# Side-chain substitutions in a nanobody against a Ketobacter DUF4143 protein

The target was a DUF4143 domain-containing protein from an unclassified Ketobacter.

Target sequence, possibly a single domain: MDQYEVGYVLETDSGFIAMETKLSATVRKSDFRGIERFARHVEQHFHSGILFYDGDHVLPFGEKLWAVPIACMWSGQ

Starting nanobody, numbered sequentially rather than by an antibody scheme: QVQLVESGGGLVQAGDSLRLSCAASGLTGTILAMGWFRQAPGREREFVASIERSGVTRYGTDSVKGRFAISRDNAKNTMYLQMNSLKPEDTAVYYCAAAVRSRSGIVEDYWGQGTQVTVSS

The predicted pose of the binder on its target:
């Protein structure tokens, strides 16, 4: 069984959104390793990779990759 | 559906300025951040600048810092990139991108189609 693991995968009409969580205030490009491996397997079906973390800033980490505060999972107010 | 449309690209001479715009429409959620990326022929797409909903800005390489300024008009859902003292190495297709959070908490990445900036010596 050769499947990649990410925390969550959502299939949408636009493709797959891969999501991970990290309980730390710091994010490195290497924290996207699992999401990037998943993206390579699904190729053109990959839409976005989102890393939720315990920080305050929304940070781009390349094409389709964002680090987003965990607090953003609750409310858009 | 969310759409991002870039404008303001063109052909200019070294030393000139340009202002790029990225207008967001069709929003069904909150823009958490917007940013600019660029891709020159034969090169990988590189990060240029981003601005968060809070107004916090970030810039990619030292070569753009101090020459480029990102800003946002919240009332128009439009982001701008002011590019000053342009150099031939700034020649690229410039793409805007946004991270948008839906009411259900789903965060998605959106991209524009790009606008060409060409700087001749």
């Amino acid at each position: 069984m050769d499947q990649y693991e990410v925390g969550y995968v959502l299939e949408t009409d636009s493709g797959f959104i891969a999501m991970e969580t990290k309980l730390s205030a710091t994010v490195r490009k290497s924290d996207f390793r699992g999401i990037e491996r998943f993206a390579r397997h699904v190729e053109q079906h990959f839409h976005s990779g989102i890393l939720f973390y315990d920080g305050d800033h929304v940070l781009p980490f390349g094409e389709k990759l964002w680090a987003v505060p965990i607090a953003c999972m609750w409310s858009g107010q | 559906q969310v759409q991002l449309v870039e404008s303001g690209g063109g052909l200019v001479q070294a030393g000139d300025s340009l202002r790029l715009s990225c207008a967001a429409s069709g929003l069904t959620g909150t823009i958490l951040a917007m940013g600019w990326f660029r891709q020159a022929p034969g090169r990988e797409r590189e990060f240029v600048a981003s601005i968060e909903r809070s107004g916090v800005t970030r810039y990619g390489t030292d070569s753009v810092k101090g020459r480029f300024a990102i800003s946002r008009d919240n009332a128009k859902n439009t982001m701008y990139l002011q590019m000053n003292s342009l150099k031939p190495e700034d020649t690229a297709v410039y793409y805007c991108a946004a991270a948008v959070r839906s009411r259900s908490g789903i965060v998605e990445d959106y991209w524009g189609q790009g606008t060409q900036v060409t700087v001749s010596s």

Nothing was measured at the bench: all structures and effects on binding are computed predictions.

## E52G, R53Y and A99W

In the binder's CDR2, E52 hydrogen-bonded to target H57 and the backbone of V58, while R53 grazed target G76 and Q77. A99 in CDR3 rested against target W66. Incorporating E52G, R53Y and A99W sharply reduced predicted affinity, leaving no reliable binding pose. Losing the glutamate's hydrogen bonds or crowding W66 could each explain this.

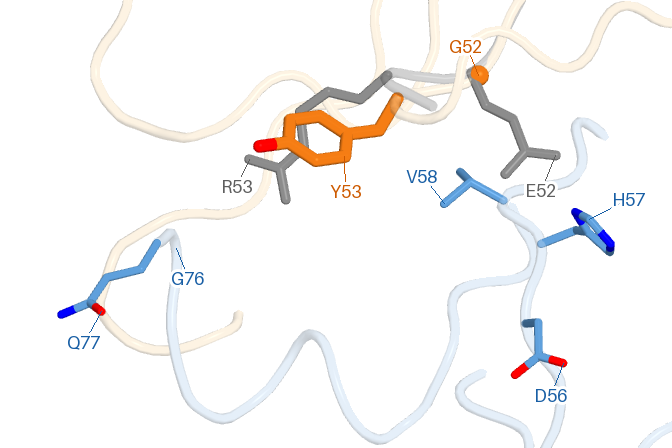
E52G and R53Y overlaid on the earlier pose near target H57, V58 and G76, with old side chains gray, new ones orange and target residues blue. Each close-up shows one of several predicted models, with close polar atoms joined by dashes; the text follows the consensus of the predictions, so the two can differ.

## L32N, A33V and G105Q

In CDR1, L32 lay against target V58 and C72, and A33 against V58 and W66. G105 in CDR3 brushed target F52 and M73. Compared with the working design, still the starting nanobody, L32N, A33V and G105Q produced much looser modelled binding. No convincing pose emerged, perhaps because polar amides and added bulk suited this hydrophobic surface poorly.

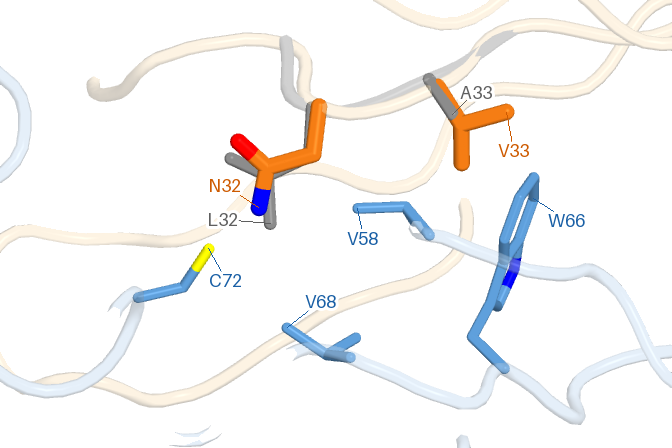
L32N and A33V overlaid on the earlier pose near target V58, W66 and C72.

## D109Y

CDR3 residue D109 contacted target K64, hydrogen-bonded to W66 and used its backbone to bond to S48. Predicted affinity for the D109Y variant fell steeply, and its placement became uncertain. In these surroundings, the ring may have lacked room.

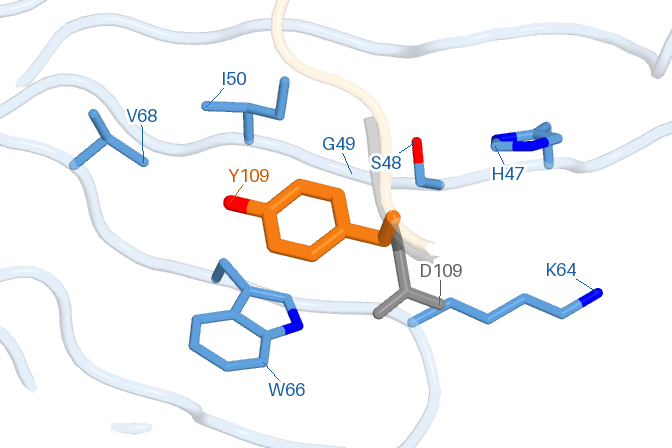
D109Y beside target S48, K64 and W66.

## E52L, V56L and V107P

E52 and V56 in CDR2 both met target H57, while V107 in CDR3 sat on target I50, F52 and V68. Together, E52L, V56L and V107P rendered the binder far less sticky in the model, with no dependable pose. Leucine cannot make glutamate's side-chain hydrogen bonds, and proline may have distorted CDR3, but their effects were not separated.

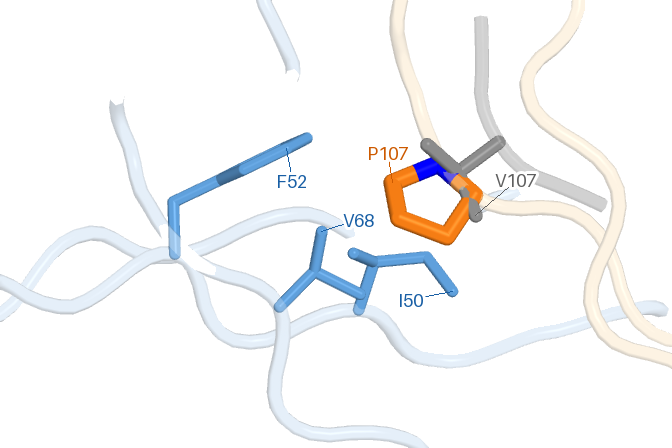
V107P overlaid on the earlier pose near target I50, F52 and V68.

## T30V, S50K and R53G

T30 in CDR1 and R53 lightly touched the target around G76, and S50 in CDR2 lay against target P60. Incorporating T30V, S50K and R53G greatly weakened predicted binding. The complex was no longer well defined, possibly because a long, charged lysine did not fit where serine had.

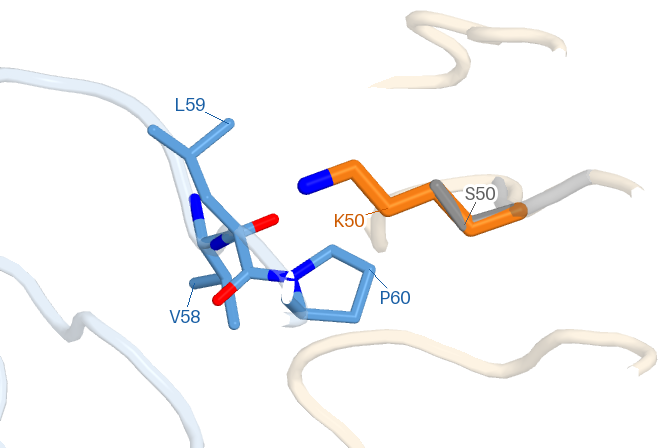
S50K overlaid on the earlier pose near target V58, L59 and P60.

## V56S

The binder's V56 leaned on target H57. Compared with the working design, V56S produced roughly equivalent modelled binding. Serine only grazed H57, suggesting that valine's contact had contributed little. The substitution was not kept.

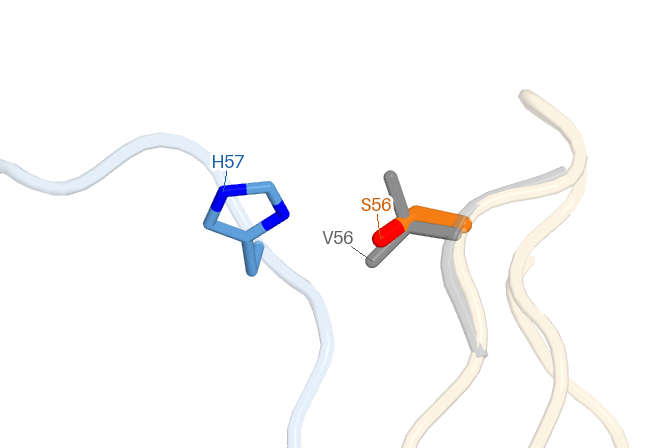
V56S beside target H57.

## E52K and R53M

E52 supplied hydrogen bonds to target H57 and V58, and R53 skimmed the target's C-terminus. Predicted affinity for the E52K and R53M variant dropped sharply, with no trustworthy pose. Lysine donates hydrogen bonds where glutamate accepts them, a plausible mismatch, although R53M may have contributed.

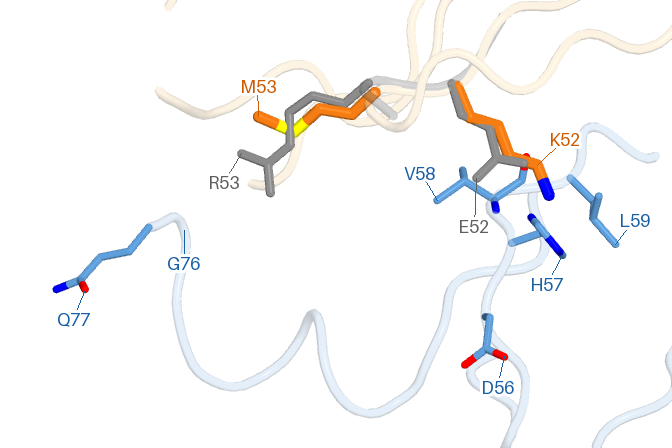
E52K and R53M overlaid on the earlier pose near target H57, V58 and Q77.

## T30Y

The binder's T30 made only glancing contact with target G76. T30Y rendered the binder stickier in the model. The tyrosine had no persistent contact with the target, so the contacts did not explain the gain. This variant became the working design.

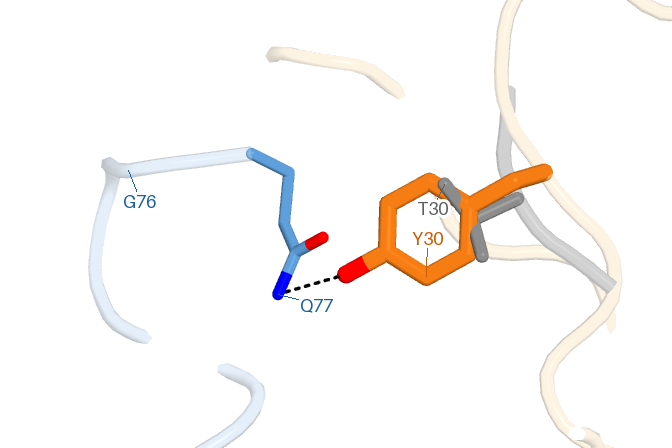
T30Y near target G76 and Q77.

## A99L, R101G and D109Y

In CDR3, A99 touched target W66, R101 now hydrogen-bonded to the backbone of target C72 and W74, and D109 engaged target S48, K64 and W66. Incorporating A99L, R101G and D109Y boosted predicted affinity, and all three were carried forward.

The pose shifted. L99 lay against W66, and G101 made no lasting contact. Y109 packed against target H47, S48 and W66, hydrogen-bonded to W66 and the E63 backbone, and bonded to H47 through its own backbone. Binder F37 traded target P60 for E63 and W66, and binder S50 also reached W66. Binder L32 lost target V58, and A33 lost W66.

D109Y alone had been strongly unfavorable in the starting design. The shifted pose may have accommodated the ring, but no single substitution could be credited.

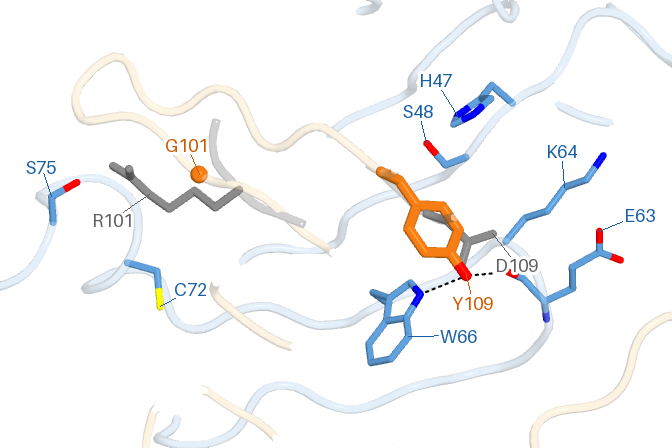
D109Y and R101G near target H47, E63, W66 and C72.

## L99V

The binder's L99 rested on target W66. Compared with the working design, L99V produced looser modelled binding. Valine still touched W66, but binder S50 lost it, while Y109 picked up target K64. Leucine's longer reach probably supported the packing around the tryptophan better, and it was retained.

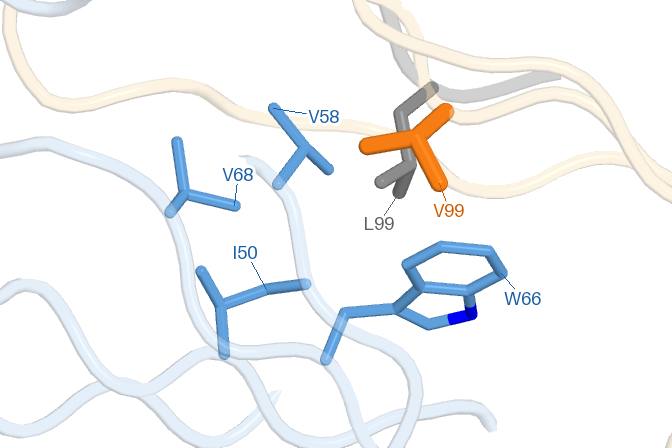
L99V near target I50, V58 and W66.

## Y109R

The binder's Y109 combined packing with hydrogen bonds to target H47, E63 and W66. Predicted affinity for the Y109R variant fell steeply, and no clear pose remained. Flexible arginine probably could not replace the rigid ring, and its charge may have clashed with target K64.

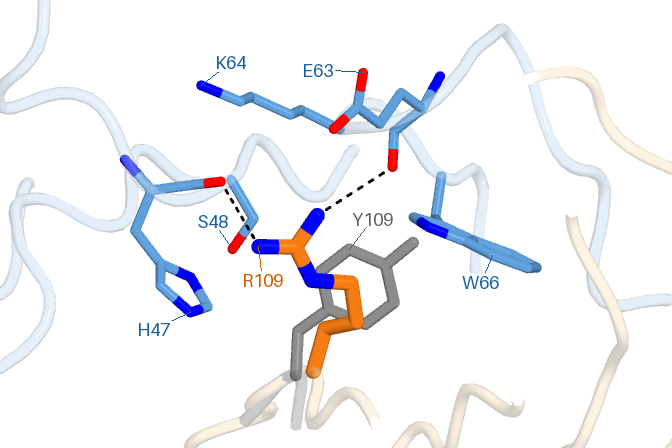
Y109R near target H47, E63, K64 and W66.

## V107Y

The binder's V107 nestled against target I50 and F52. V107Y rendered the binder far less sticky in the model, without a reliable pose. This hydrophobic patch seemed to suit a compact side chain, with tyrosine probably too large.

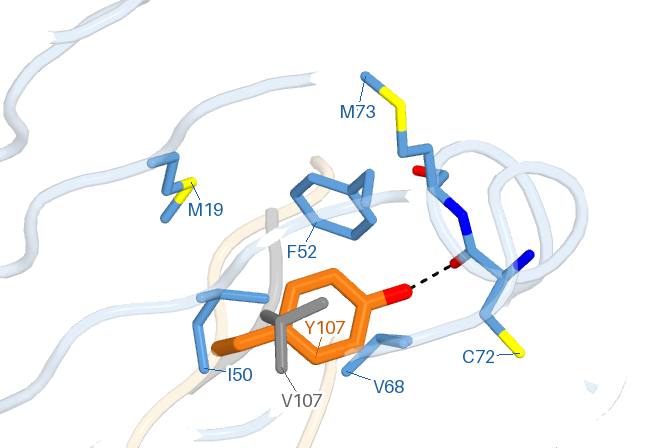
V107Y near target I50, F52 and M73.

## L32Q and G105L

The binder's L32 contacted target C72, and G105 skirted target M19, F52 and M73. Incorporating L32Q and G105L greatly reduced predicted affinity and left the pose unresolved. Glutamine made a greasy contact polar, while leucine may have hindered a turn that relied on glycine.

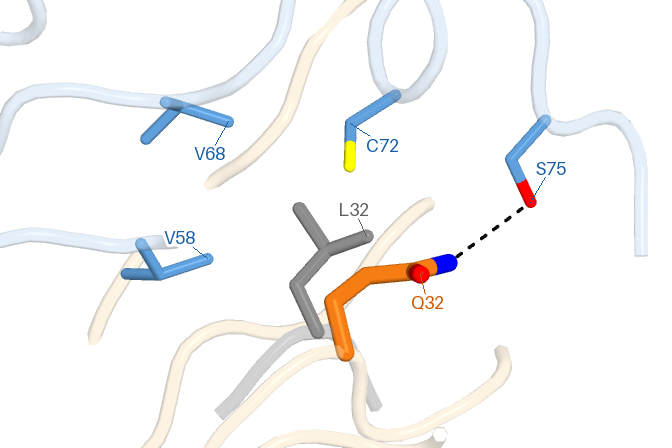
L32Q near target V58, V68 and C72.

## L32N

Here only L32, the binder's contact with target C72, was changed. Compared with the working design, L32N produced much looser modelled binding and no credible pose. This substitution was thus damaging by itself, supporting the inference that position 32 needed a nonpolar side chain.

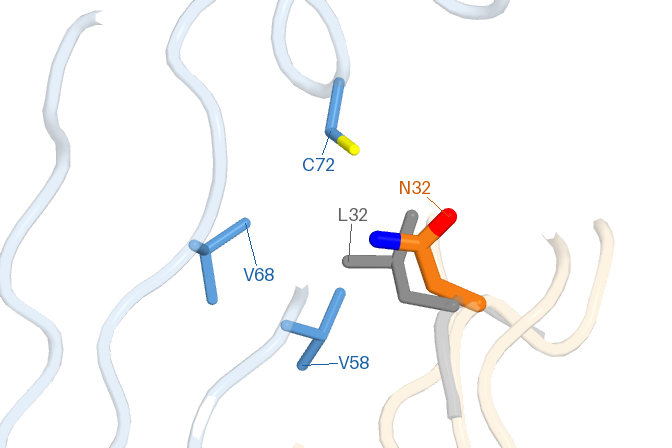
L32N overlaid on the earlier pose near target V58, V68 and C72.

## Y30E and Y109F

The binder's Y30 had no regular target partner, whereas Y109's bonds included one to the backbone of target E63. Predicted affinity for the Y30E and Y109F variant dropped sharply, and its placement was uncertain. Phenylalanine lacks tyrosine's hydrogen-bonding hydroxyl, but Y30E also removed a previously helpful residue, so either could have been responsible.

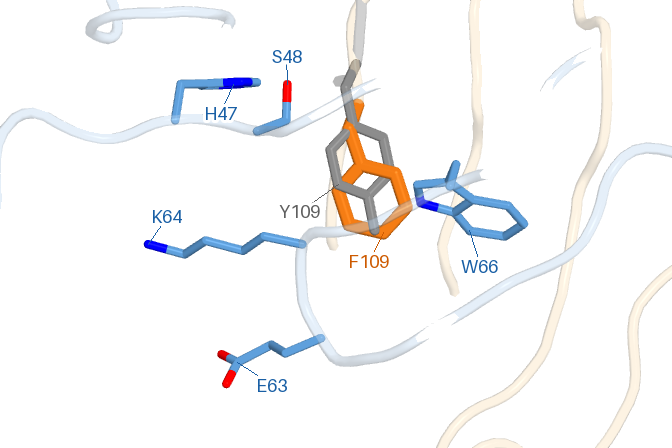
Y109F near target H47, E63 and W66.

## V56S and E108F

By now V56 only brushed target H57, and E108 in CDR3 no longer held its initial contacts with target I17 and H47. V56S and E108F rendered the binder stickier in the model, and this variant became the working design.

F108 packed against I17, S56 stayed marginal, and binder Y30 gained a hydrogen bond to the backbone of target M73. Since V56S had been neutral in the starting design, the likelier cause was phenylalanine covering a nonpolar residue that glutamate suited poorly.

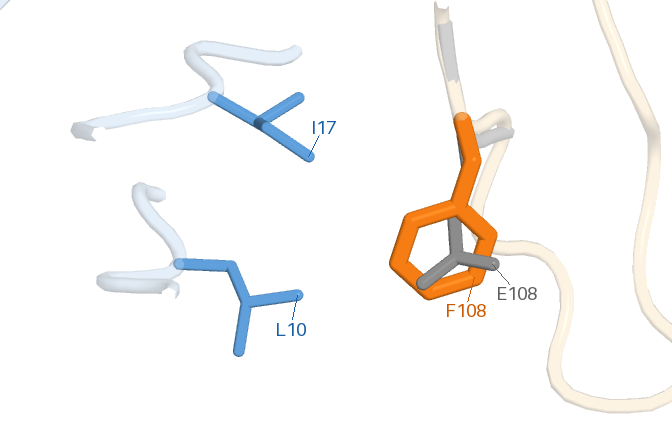
E108F near target L10 and I17.

## S102A, I106L and F108P

In CDR3, S102 grazed target M73, I106 contacted target L10, and F108 covered target I17. Incorporating S102A, I106L and F108P greatly reduced predicted affinity.

A pose survived, with A102 still grazing M73 and L106 reaching both L10 and target M19. P108, however, lost I17. Binder Y30 and V107 both lost their hold on M73, although Y30 gained target S75 and binder A33 regained target W66. Removing the ring and constraining the loop with proline was a plausible cause, though not isolated.

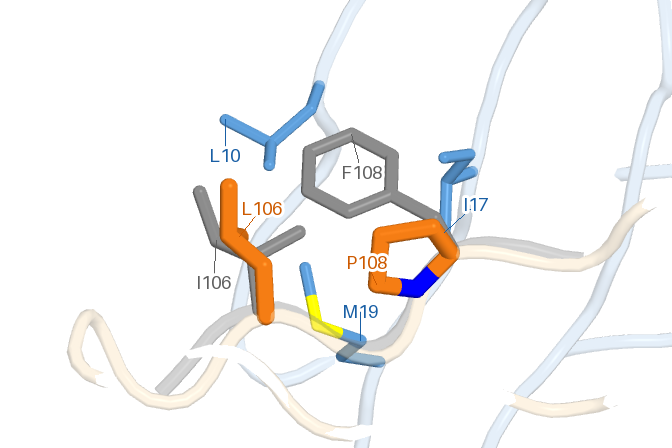
I106L and F108P near target L10, I17 and M19.

## L32S, S56V and S102P

The binder's L32 lay on target C72, while S56 and S102 lightly touched target H57 and M73, respectively. Compared with the working design, L32S, S56V and S102P produced much looser modelled binding, with no settled pose. Another polar residue at 32 fitted the earlier pattern, although proline may also have bent CDR3.

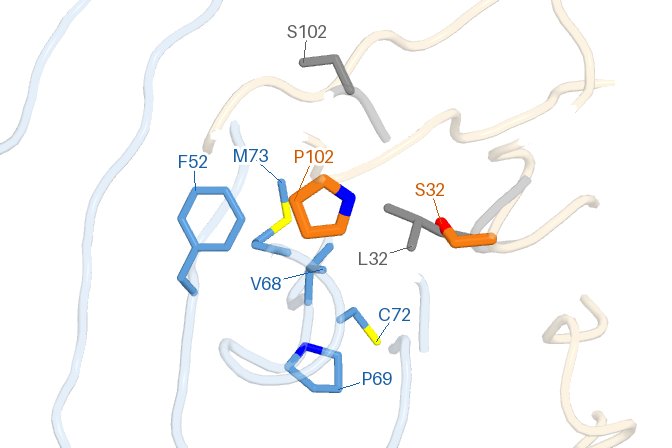
L32S and S102P overlaid on the earlier pose near target F52, C72 and M73.

## E52F and S102G

The binder's E52 still hydrogen-bonded to target H57 and V58, and S102 sat at the edge of target M73. Predicted affinity for the E52F and S102G variant fell steeply, leaving no dependable pose. Phenylalanine could not supply glutamate's bonds, and glycine may have loosened CDR3.

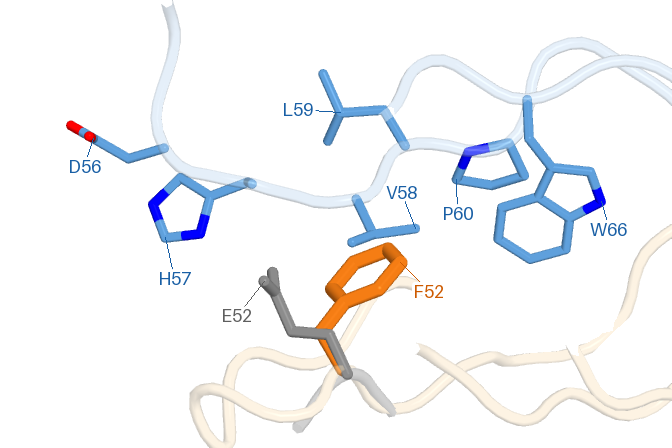
E52F overlaid on the earlier pose near target H57, V58 and L59.

## The final design and the target's preferences

The best design carried T30Y, V56S, A99L, R101G, E108F and D109Y. It was predicted to bind far better than the starting nanobody, with a confidently modelled interface.

Final sequence: QVQLVESGGGLVQAGDSLRLSCAASGLTGYILAMGWFRQAPGREREFVASIERSGSTRYGTDSVKGRFAISRDNAKNTMYLQMNSLKPEDTAVYYCAALVGSRSGIVFYYWGQGTQVTVSS

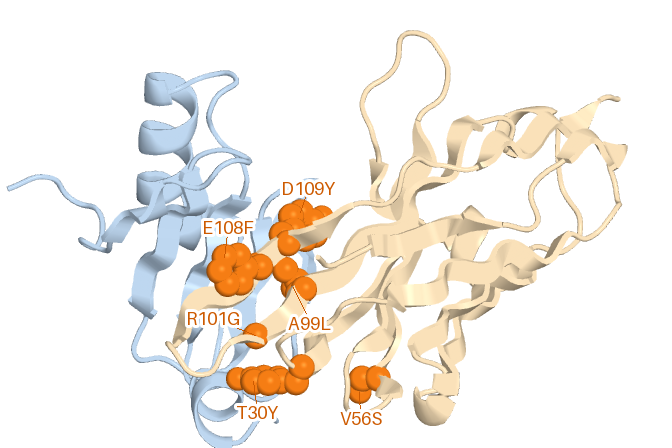
The final complex, with the target pale blue, the binder pale orange and side chains that differ from the start as orange spheres.

The predictions favored close packing around target W66, supplied by binder F37, S50, L99 and Y109. Leucine was preferred to valine at 99. Tyrosine at 109 offered both a ring and hydrogen bonding, but it was favorable only in the design that also carried T30Y, A99L and R101G.

Elsewhere, they favored nonpolar binder side chains of suitable size: L32 on target C72, compact V107 on target I50, F52 and M73, and probably aromatic F108 on target I17. Tyrosine was preferred to threonine at binder position 30, while 56 tolerated valine or serine. Binder E52 appeared worth preserving for its bonds to target H57 and V58, although it was never changed alone.

The predictions argued against polar residues at binder position 32, a large ring at 107 and arginine at 109. Variants that replaced E52 or G105, or put proline into CDR3, also fared poorly in the model, though always with other substitutions present.